Researcher: How does a small protein grip a surface that mixes oily side chains with polar groups and exposed backbone, all in contact with water? The target is a STAS/SEC14 domain-containing protein from Colwelliaceae, and the design is a 66-residue minibinder.

Target sequence: MGEHGTYSVLLEGELLNINLSGMFNDLATNSLCQLIEAQIESLNGQRFFILLNCIDYQGSTPEAHDISNQHALWLKQQNCVASAIVYKQNFYFNIAKSQQPALSKSKKRKEFFNMQAAKGWLVSLF

Starting binder: MIINETIYNYTDDIVVTVYFETDSGIWFAEIRVKGELVVKTANPSEEKLWEYVFELLEILEEVEEQ

Here is the predicted structure of the unmutated complex.
């Protein structure tokens, strides 16, 4: 039983670029979260921004959502200034809110339908 | 190889396809709205997969009513 879902994580200065594609199981989600955590830890407490591209994301297993939720709780303790999340359609916003309660109550997180708008918003906060 | 495919027409627009993938030993579900894939998920248990599918369908109905 292997990883399902593919991803990339690239830290460019203060901006953590994350791209997701396909359907994610627990194994791939855990590997993704470990990579994100390592990149954030390499900043030694310096501030950062997140640009999360979910345009090609197709969903997750419930176990993967549980892992993502725990990661989100960990992330709240980090020096993240803002997170911009890009989905292809509104339905994914509602799945994420339903399955990952740690995402609620964050004024530092904003959802978008295109990458240019998301990046523009993040740049406005630099 | 895909076997045991079920196509469930939840509404005129919302169609669920569930199947078993022999290579992984896992059940998959795909929910399409007007032919476009909206969400895909998986579970080793067909029963648990359907339980989650119905949870997703409830969320989808709420979004469409708004």
């Amino acid at each position: 039983m292997g990883e399902h879902g593919t991803y990339s994580v690239l830290l460019e200065g203060e901006l953590l670029n994350i791209n997701l594609s396909g359907m994610f199981n627990d194994l791939a989600t855990n590997s993704l979260c470990q990579l994100i955590e390592a990149q954030i830890e390499s900043l030694n407490g310096q501030r950062f921004f997140i640009l999360l591209n979910c345009i090609d994301y197709q969903g997750s297993t419930p176990e993967a959502h549980d892992i993502s939720n725990q990661h989100a709780l960990w992330l709240k303790q980090q020096n993240c200034v803002a997170s911009a999340i890009v989905y292809k359609q509104n339905f994914y916003f509602n799945i994420a809110k339903s399955q990952q309660p740690a995402l609620s109550k964050s004024k530092k997180r904003k959802e978008f339908f295109n990458m240019q708008a998301a990046k523009g918003w993040l740049v406005s906060l630099f | 190889m895909i076997i045991n495919e079920t196509i469930y027409n939840y509404t005129d627009d919302i169609v669920v396809t569930v199947y078993f993938e022999t290579d992984s030993g896992i059940w998959f579900a795909e929910i399409r709205v007007k032919g476009e894939l909206v969400v895909k998920t998986a579970n080793p248990s067909e029963e648990k997969l359907w339980e989650y599918v119905f949870e997703l369908l409830e969320i989808l109905e709420e979004v469409e009513e708004q």

Modeller: It has to cover the oily parts while replacing the hydrogen bonds that polar groups lose on burial. Every structure and binding outcome here is a computed prediction, with nothing measured experimentally. Each variant is compared with the baseline, the best design so far.

Researcher: Leu60, in the binder's helix, rests against target Phe91. Does Leu60Pro impair binding?

Modeller: Yes, predicted binding is severely impaired, and no reliable pose emerges. Proline lacks the backbone NH that a helix needs, so it probably distorts the helix as well as removing leucine's contact.

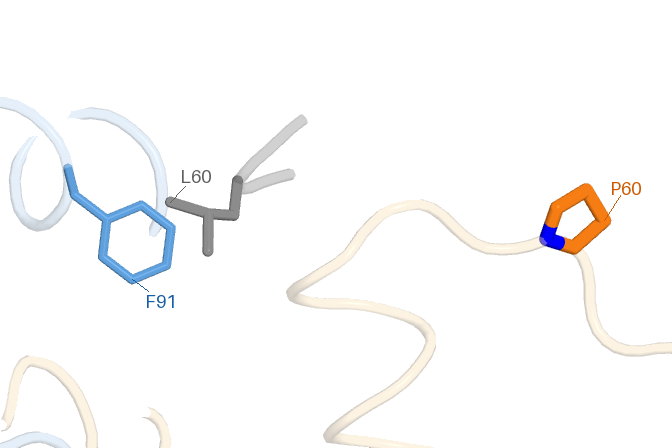
Leu60Pro on the earlier pose near target Phe91, with the old side chain gray, the new one orange and target residues blue. These views use one predicted model apiece and draw its polar contacts as dashes; the text follows the consensus of the predictions, so the two can differ.

Researcher: Binder Val33, on strand 3, has no steady target contact. If we make Val33Tyr, do we lose affinity?

Modeller: No, predicted affinity rises, and this becomes the baseline. Tyrosine reaches target Phe91, while binder Val38 picks up target Gln89. The larger ring likely covers surface that valine cannot reach.

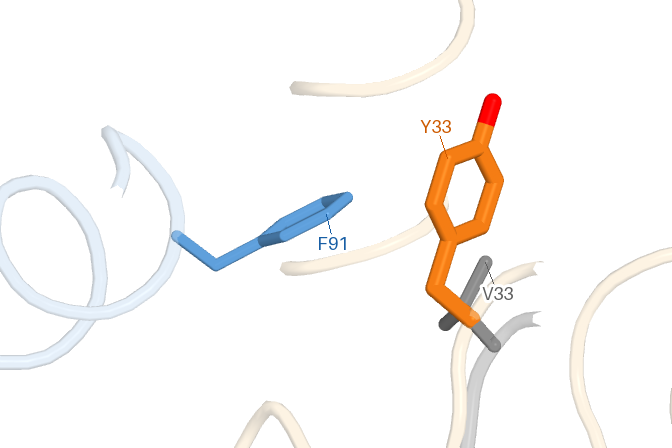
Val33Tyr with target Phe91.

Researcher: Binder Val38, on strand 4, touches target Gln89 and Phe91, and its backbone hydrogen-bonds to Tyr92. Can I order Val38Trp without risking binding?

Modeller: No, binding is expected to drop sharply. The binder has no convincing placement, perhaps because the indole is too bulky here.

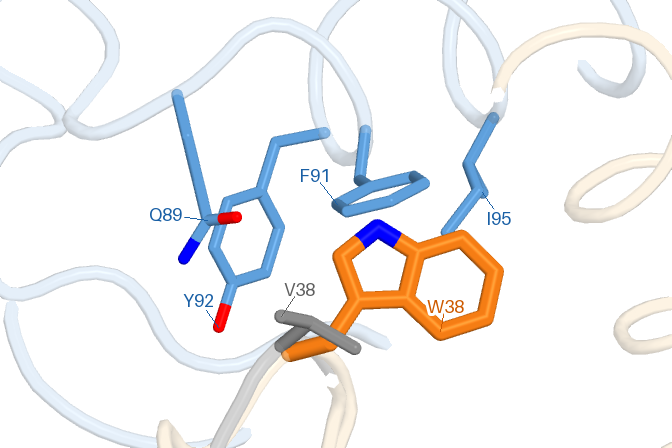
Val38Trp on the earlier pose, with target Gln89, Phe91, Tyr92 and Ile95.

Researcher: Leu56, in the binder's helix, lies against target Ile95. How should Leu56Gln rank?

Modeller: Far below the baseline in predicted binding, with no dependable pose. Burying an amide against isoleucine probably costs hydrogen bonds to water without replacing them.

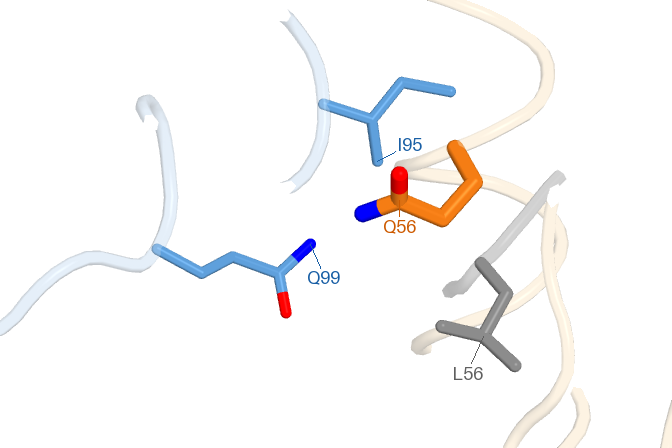
Leu56Gln with target Ile95 and Gln99.

Researcher: Binder Thr41, on strand 4, hydrogen-bonds to the backbone of target Ser60. Is Thr41Val tighter, looser or the same?

Modeller: Much looser in the prediction, and the pose becomes uncertain. Valine has nearly threonine's shape but no hydroxyl, which suggests that the hydrogen bond matters.

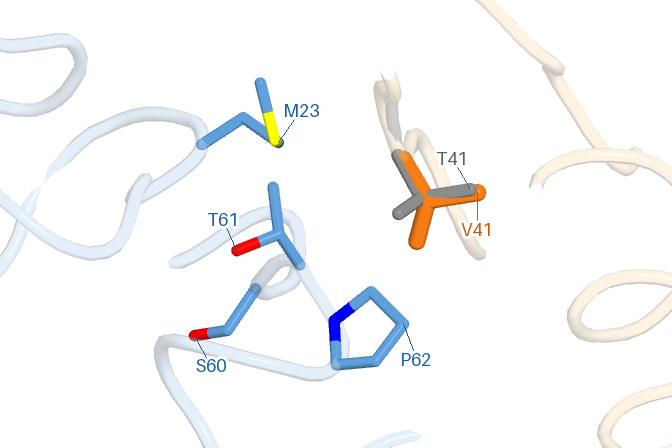
Thr41Val with target Met23, Ser60, Thr61 and Pro62.

Researcher: Ser24 sits in a binder loop without a lasting target contact. Does Ser24Asp impair binding?

Modeller: No, it improves predicted binding and joins Val33Tyr in the baseline. Aspartate only grazes target Met1 and His4. Attraction to the target's amino terminus is possible, but such faint contacts don't establish a cause.

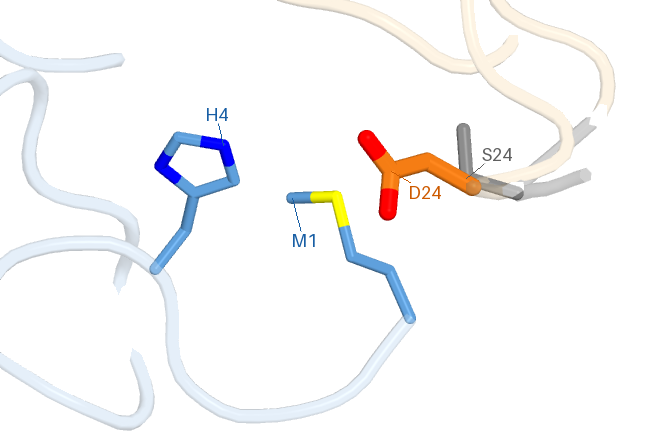
Ser24Asp with target Met1 and His4.

Researcher: If we make Thr41Gln, replacing the hydroxyl that bonds to target Ser60, do we lose affinity?

Modeller: Yes, computed affinity falls steeply, leaving no trustworthy pose. Glutamine can form hydrogen bonds, but its polar end probably extends too far.

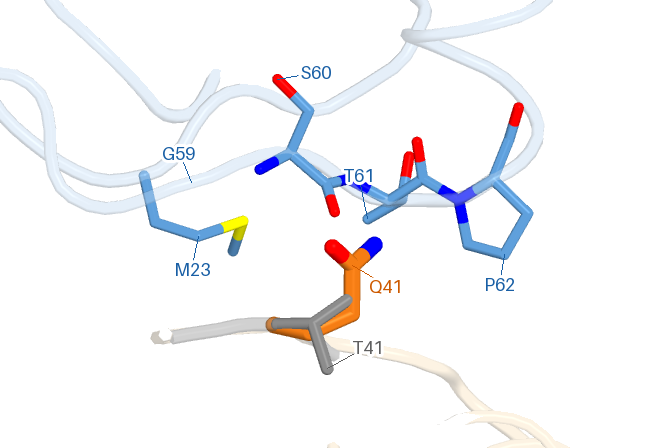
Thr41Gln on the earlier pose, with target Met23 and Gly59 through Pro62.

Researcher: Tyr52, in the binder's helix, contacts target Pro62 and Gln99 and hydrogen-bonds to the latter. Can I safely order Tyr52Leu?

Modeller: No, predicted binding drops heavily. The binder adopts a different pose, with leucine against target Ala38 and Ser42. Hydrophobicity alone seems insufficient to hold the original arrangement.

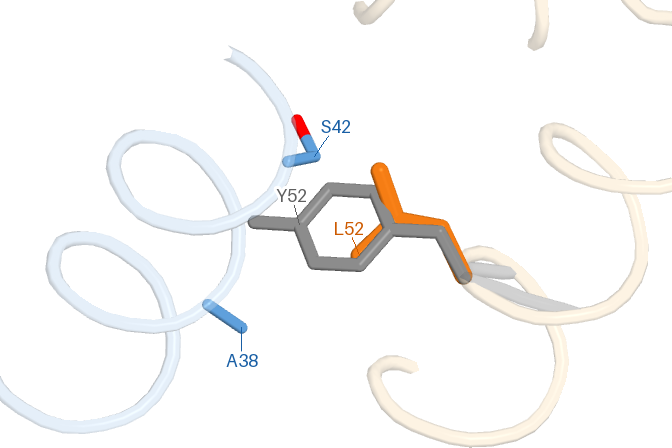
Tyr52Leu with target Ala38 and Ser42, the old binder overlaid on the variant's pose.

Researcher: Binder Lys40, on strand 4, lies along target Met23 and Gln58 and pairs backbone to backbone with Gln58. Where does Lys40Leu rank?

Modeller: Far below the baseline, with no clear docking predicted. Leucine retains the backbone groups, so lysine's long, flexible chain or its charge probably contributes.

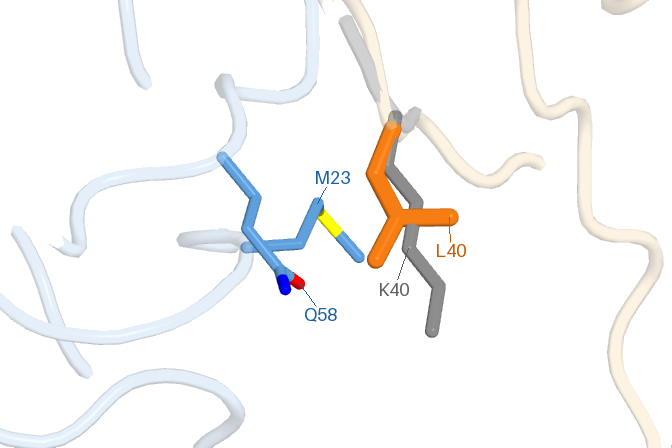
Lys40Leu on the earlier pose, with target Met23 and Gln58.

Researcher: Back at binder Tyr52, beside target Pro62 and Gln99, what is the verdict on Tyr52Asn?

Modeller: Much looser, as modelled, and without a settled pose. Asparagine is polar but short. Together with the leucine variant, this suggests a need for tyrosine's ring, its far-reaching hydroxyl, or both.

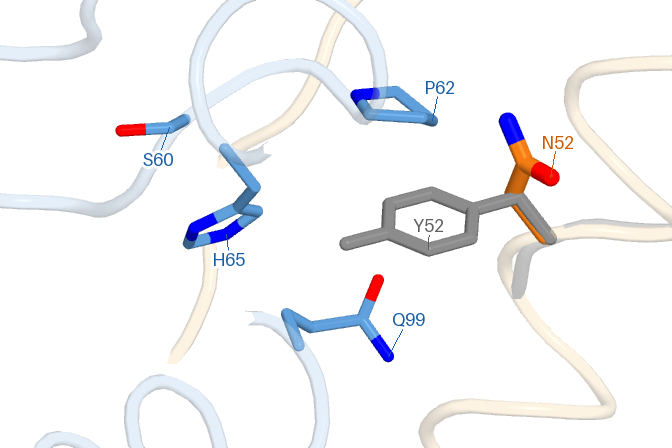
Tyr52Asn on the earlier pose, with target Ser60, Pro62, His65 and Gln99.

Researcher: Does Thr41His, at the binder position bonded to target Ser60, impair binding?

Modeller: Yes, predicted binding suffers greatly, and placement is unreliable. With valine and glutamine also faring badly, the site appears to need a side chain both small and able to hydrogen-bond.

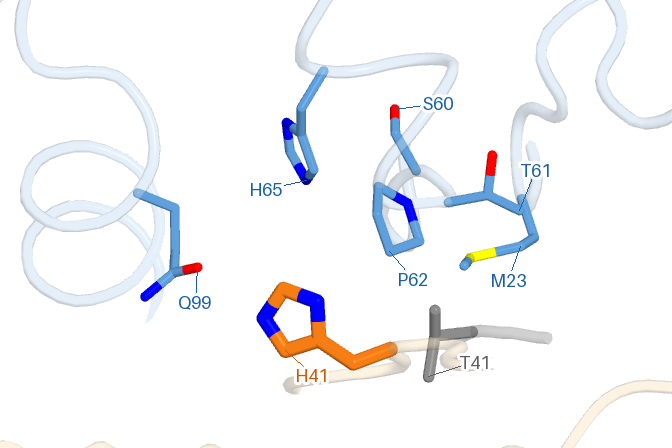
Thr41His with target Met23, Ser60, Thr61, Pro62, His65 and Gln99.

Researcher: Binder Phe28, on strand 3, nestles against target His4 and Met23. If we make Phe28Tyr, do we lose affinity?

Modeller: Yes, predicted affinity falls. Tyrosine keeps both contacts and adds a hydrogen bond to His4, so the contacts don't explain the loss. Stripping water from the hydroxyl may cost more than the bond returns.

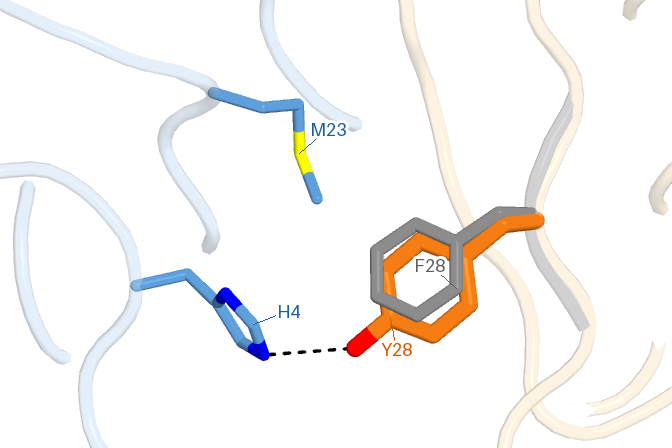
Phe28Tyr with target His4 and Met23.

Researcher: Binder Val38 meets target Gln89, Phe91 and, through its backbone, Tyr92. Can I order Val38His without worry?

Modeller: No, expect a large drop in binding. No credible pose is found. Like tryptophan, histidine puts a ring where compact, beta-branched valine probably fits the strand and its surroundings better.

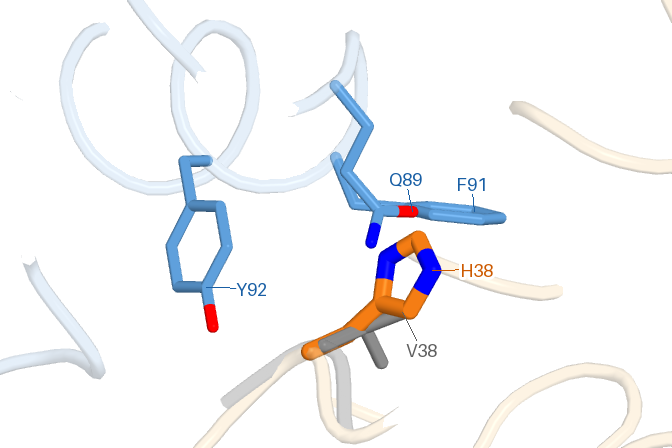
Val38His on the earlier pose, with target Gln89, Phe91 and Tyr92.

Researcher: Binder Leu37, on strand 4, leans on target Gln58. How does Leu37Val rank?

Modeller: Below the baseline in predicted binding. Valine only brushes target Tyr92 and seems too short to keep the Gln58 contact.

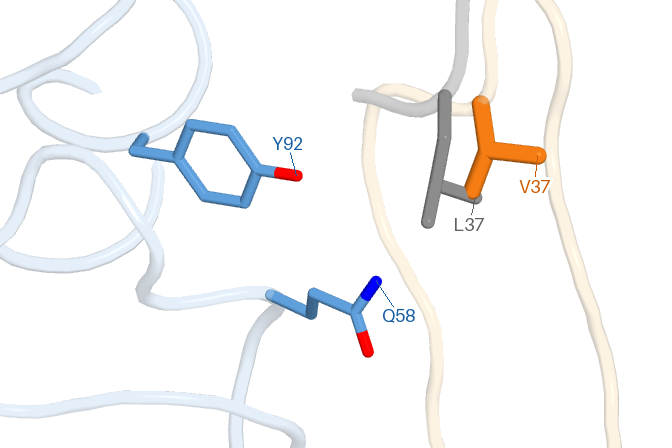
Leu37Val with target Gln58 and Tyr92.

Researcher: Binder Val39, on the same strand, touches target Ile95. Is Val39Thr tighter, looser or the same?

Modeller: Much tighter by prediction, so it enters the baseline. Threonine still touches Ile95. Binder Lys40 gains a backbone hydrogen bond with target Ser60, and binder Leu60 now reaches Ile95. Meanwhile, binder Glu36 loses its salt bridge to target Lys88, Val38 its backbone bond to target Tyr92, and Leu56 its contact with Ile95. A similarly shaped but more polar residue may let the strand settle against the target's loop, though the hydroxyl has no evident partner on the target.

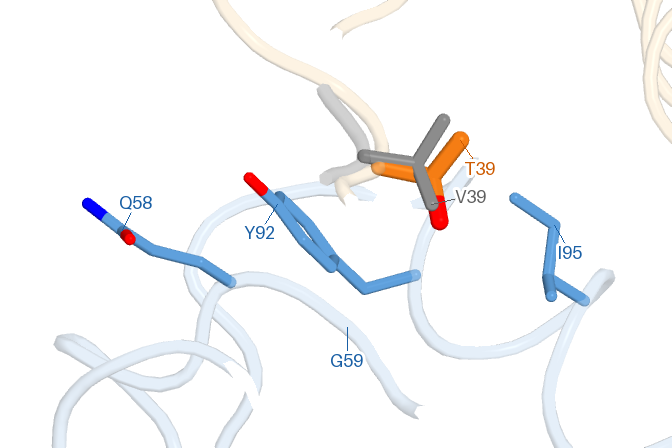
Val39Thr with target Gln58, Gly59, Tyr92 and Ile95.

Researcher: Binder Leu60 now spans target Phe91 and Ile95. Does Leu60Ser impair binding?

Modeller: Yes, modelled binding is far weaker. Serine touches target Phe93 instead. The Glu36 salt bridge returns, but binder Leu37 and Lys40 lose backbone bonds to target Tyr92 and Ser60 respectively, and binder Tyr52 stops packing against target Gln99. Leucine's nonpolar bulk probably keeps the wider interface seated.

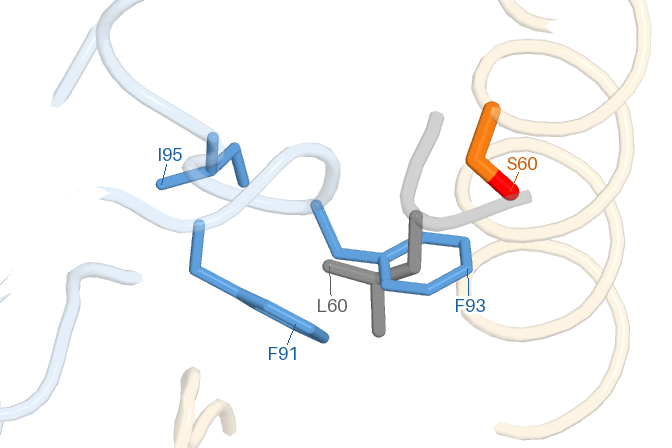
Leu60Ser with target Phe91, Phe93 and Ile95.

Researcher: Which design comes out best overall?

Modeller: The one carrying the mutations Ser24Asp, Val33Tyr and Val39Thr. It is predicted to bind far better than the start, with a confidently modelled interface.

Final binder: MIINETIYNYTDDIVVTVYFETDDGIWFAEIRYKGELVTKTANPSEEKLWEYVFELLEILEEVEEQ

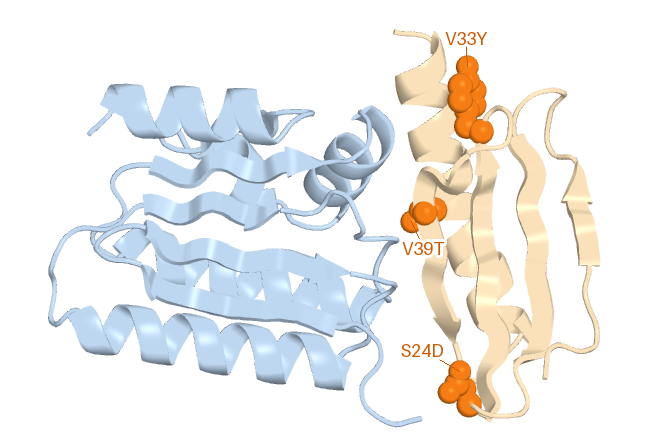
The final complex, with the target pale blue, the binder pale orange and side chains that differ from the start as orange spheres.

Researcher: What does this target want from a binder?

Modeller: The predictions favor a binder strand paired with the backbone of target Gln58 and Ser60. Along it, they prefer leucine's reach at 37, compact valine at 38, threonine at 39, lysine at 40 and threonine's short hydroxyl at 41.

Around target Phe91 and Ile95, they favor aromatic or nonpolar cover from binder Tyr33 and Leu60, with Ile59 and Val63 making contacts whose importance is untested. Elsewhere on the binder, they prefer Tyr52 against target Pro62 and Gln99, Phe28 against target His4 and Met23, and aspartate at 24.

They argue against proline or serine at 60, glutamine at 56, rings at 38, smaller nonaromatic residues at 52, an added hydroxyl at 28, and either enlarging Thr41 or removing its hydroxyl.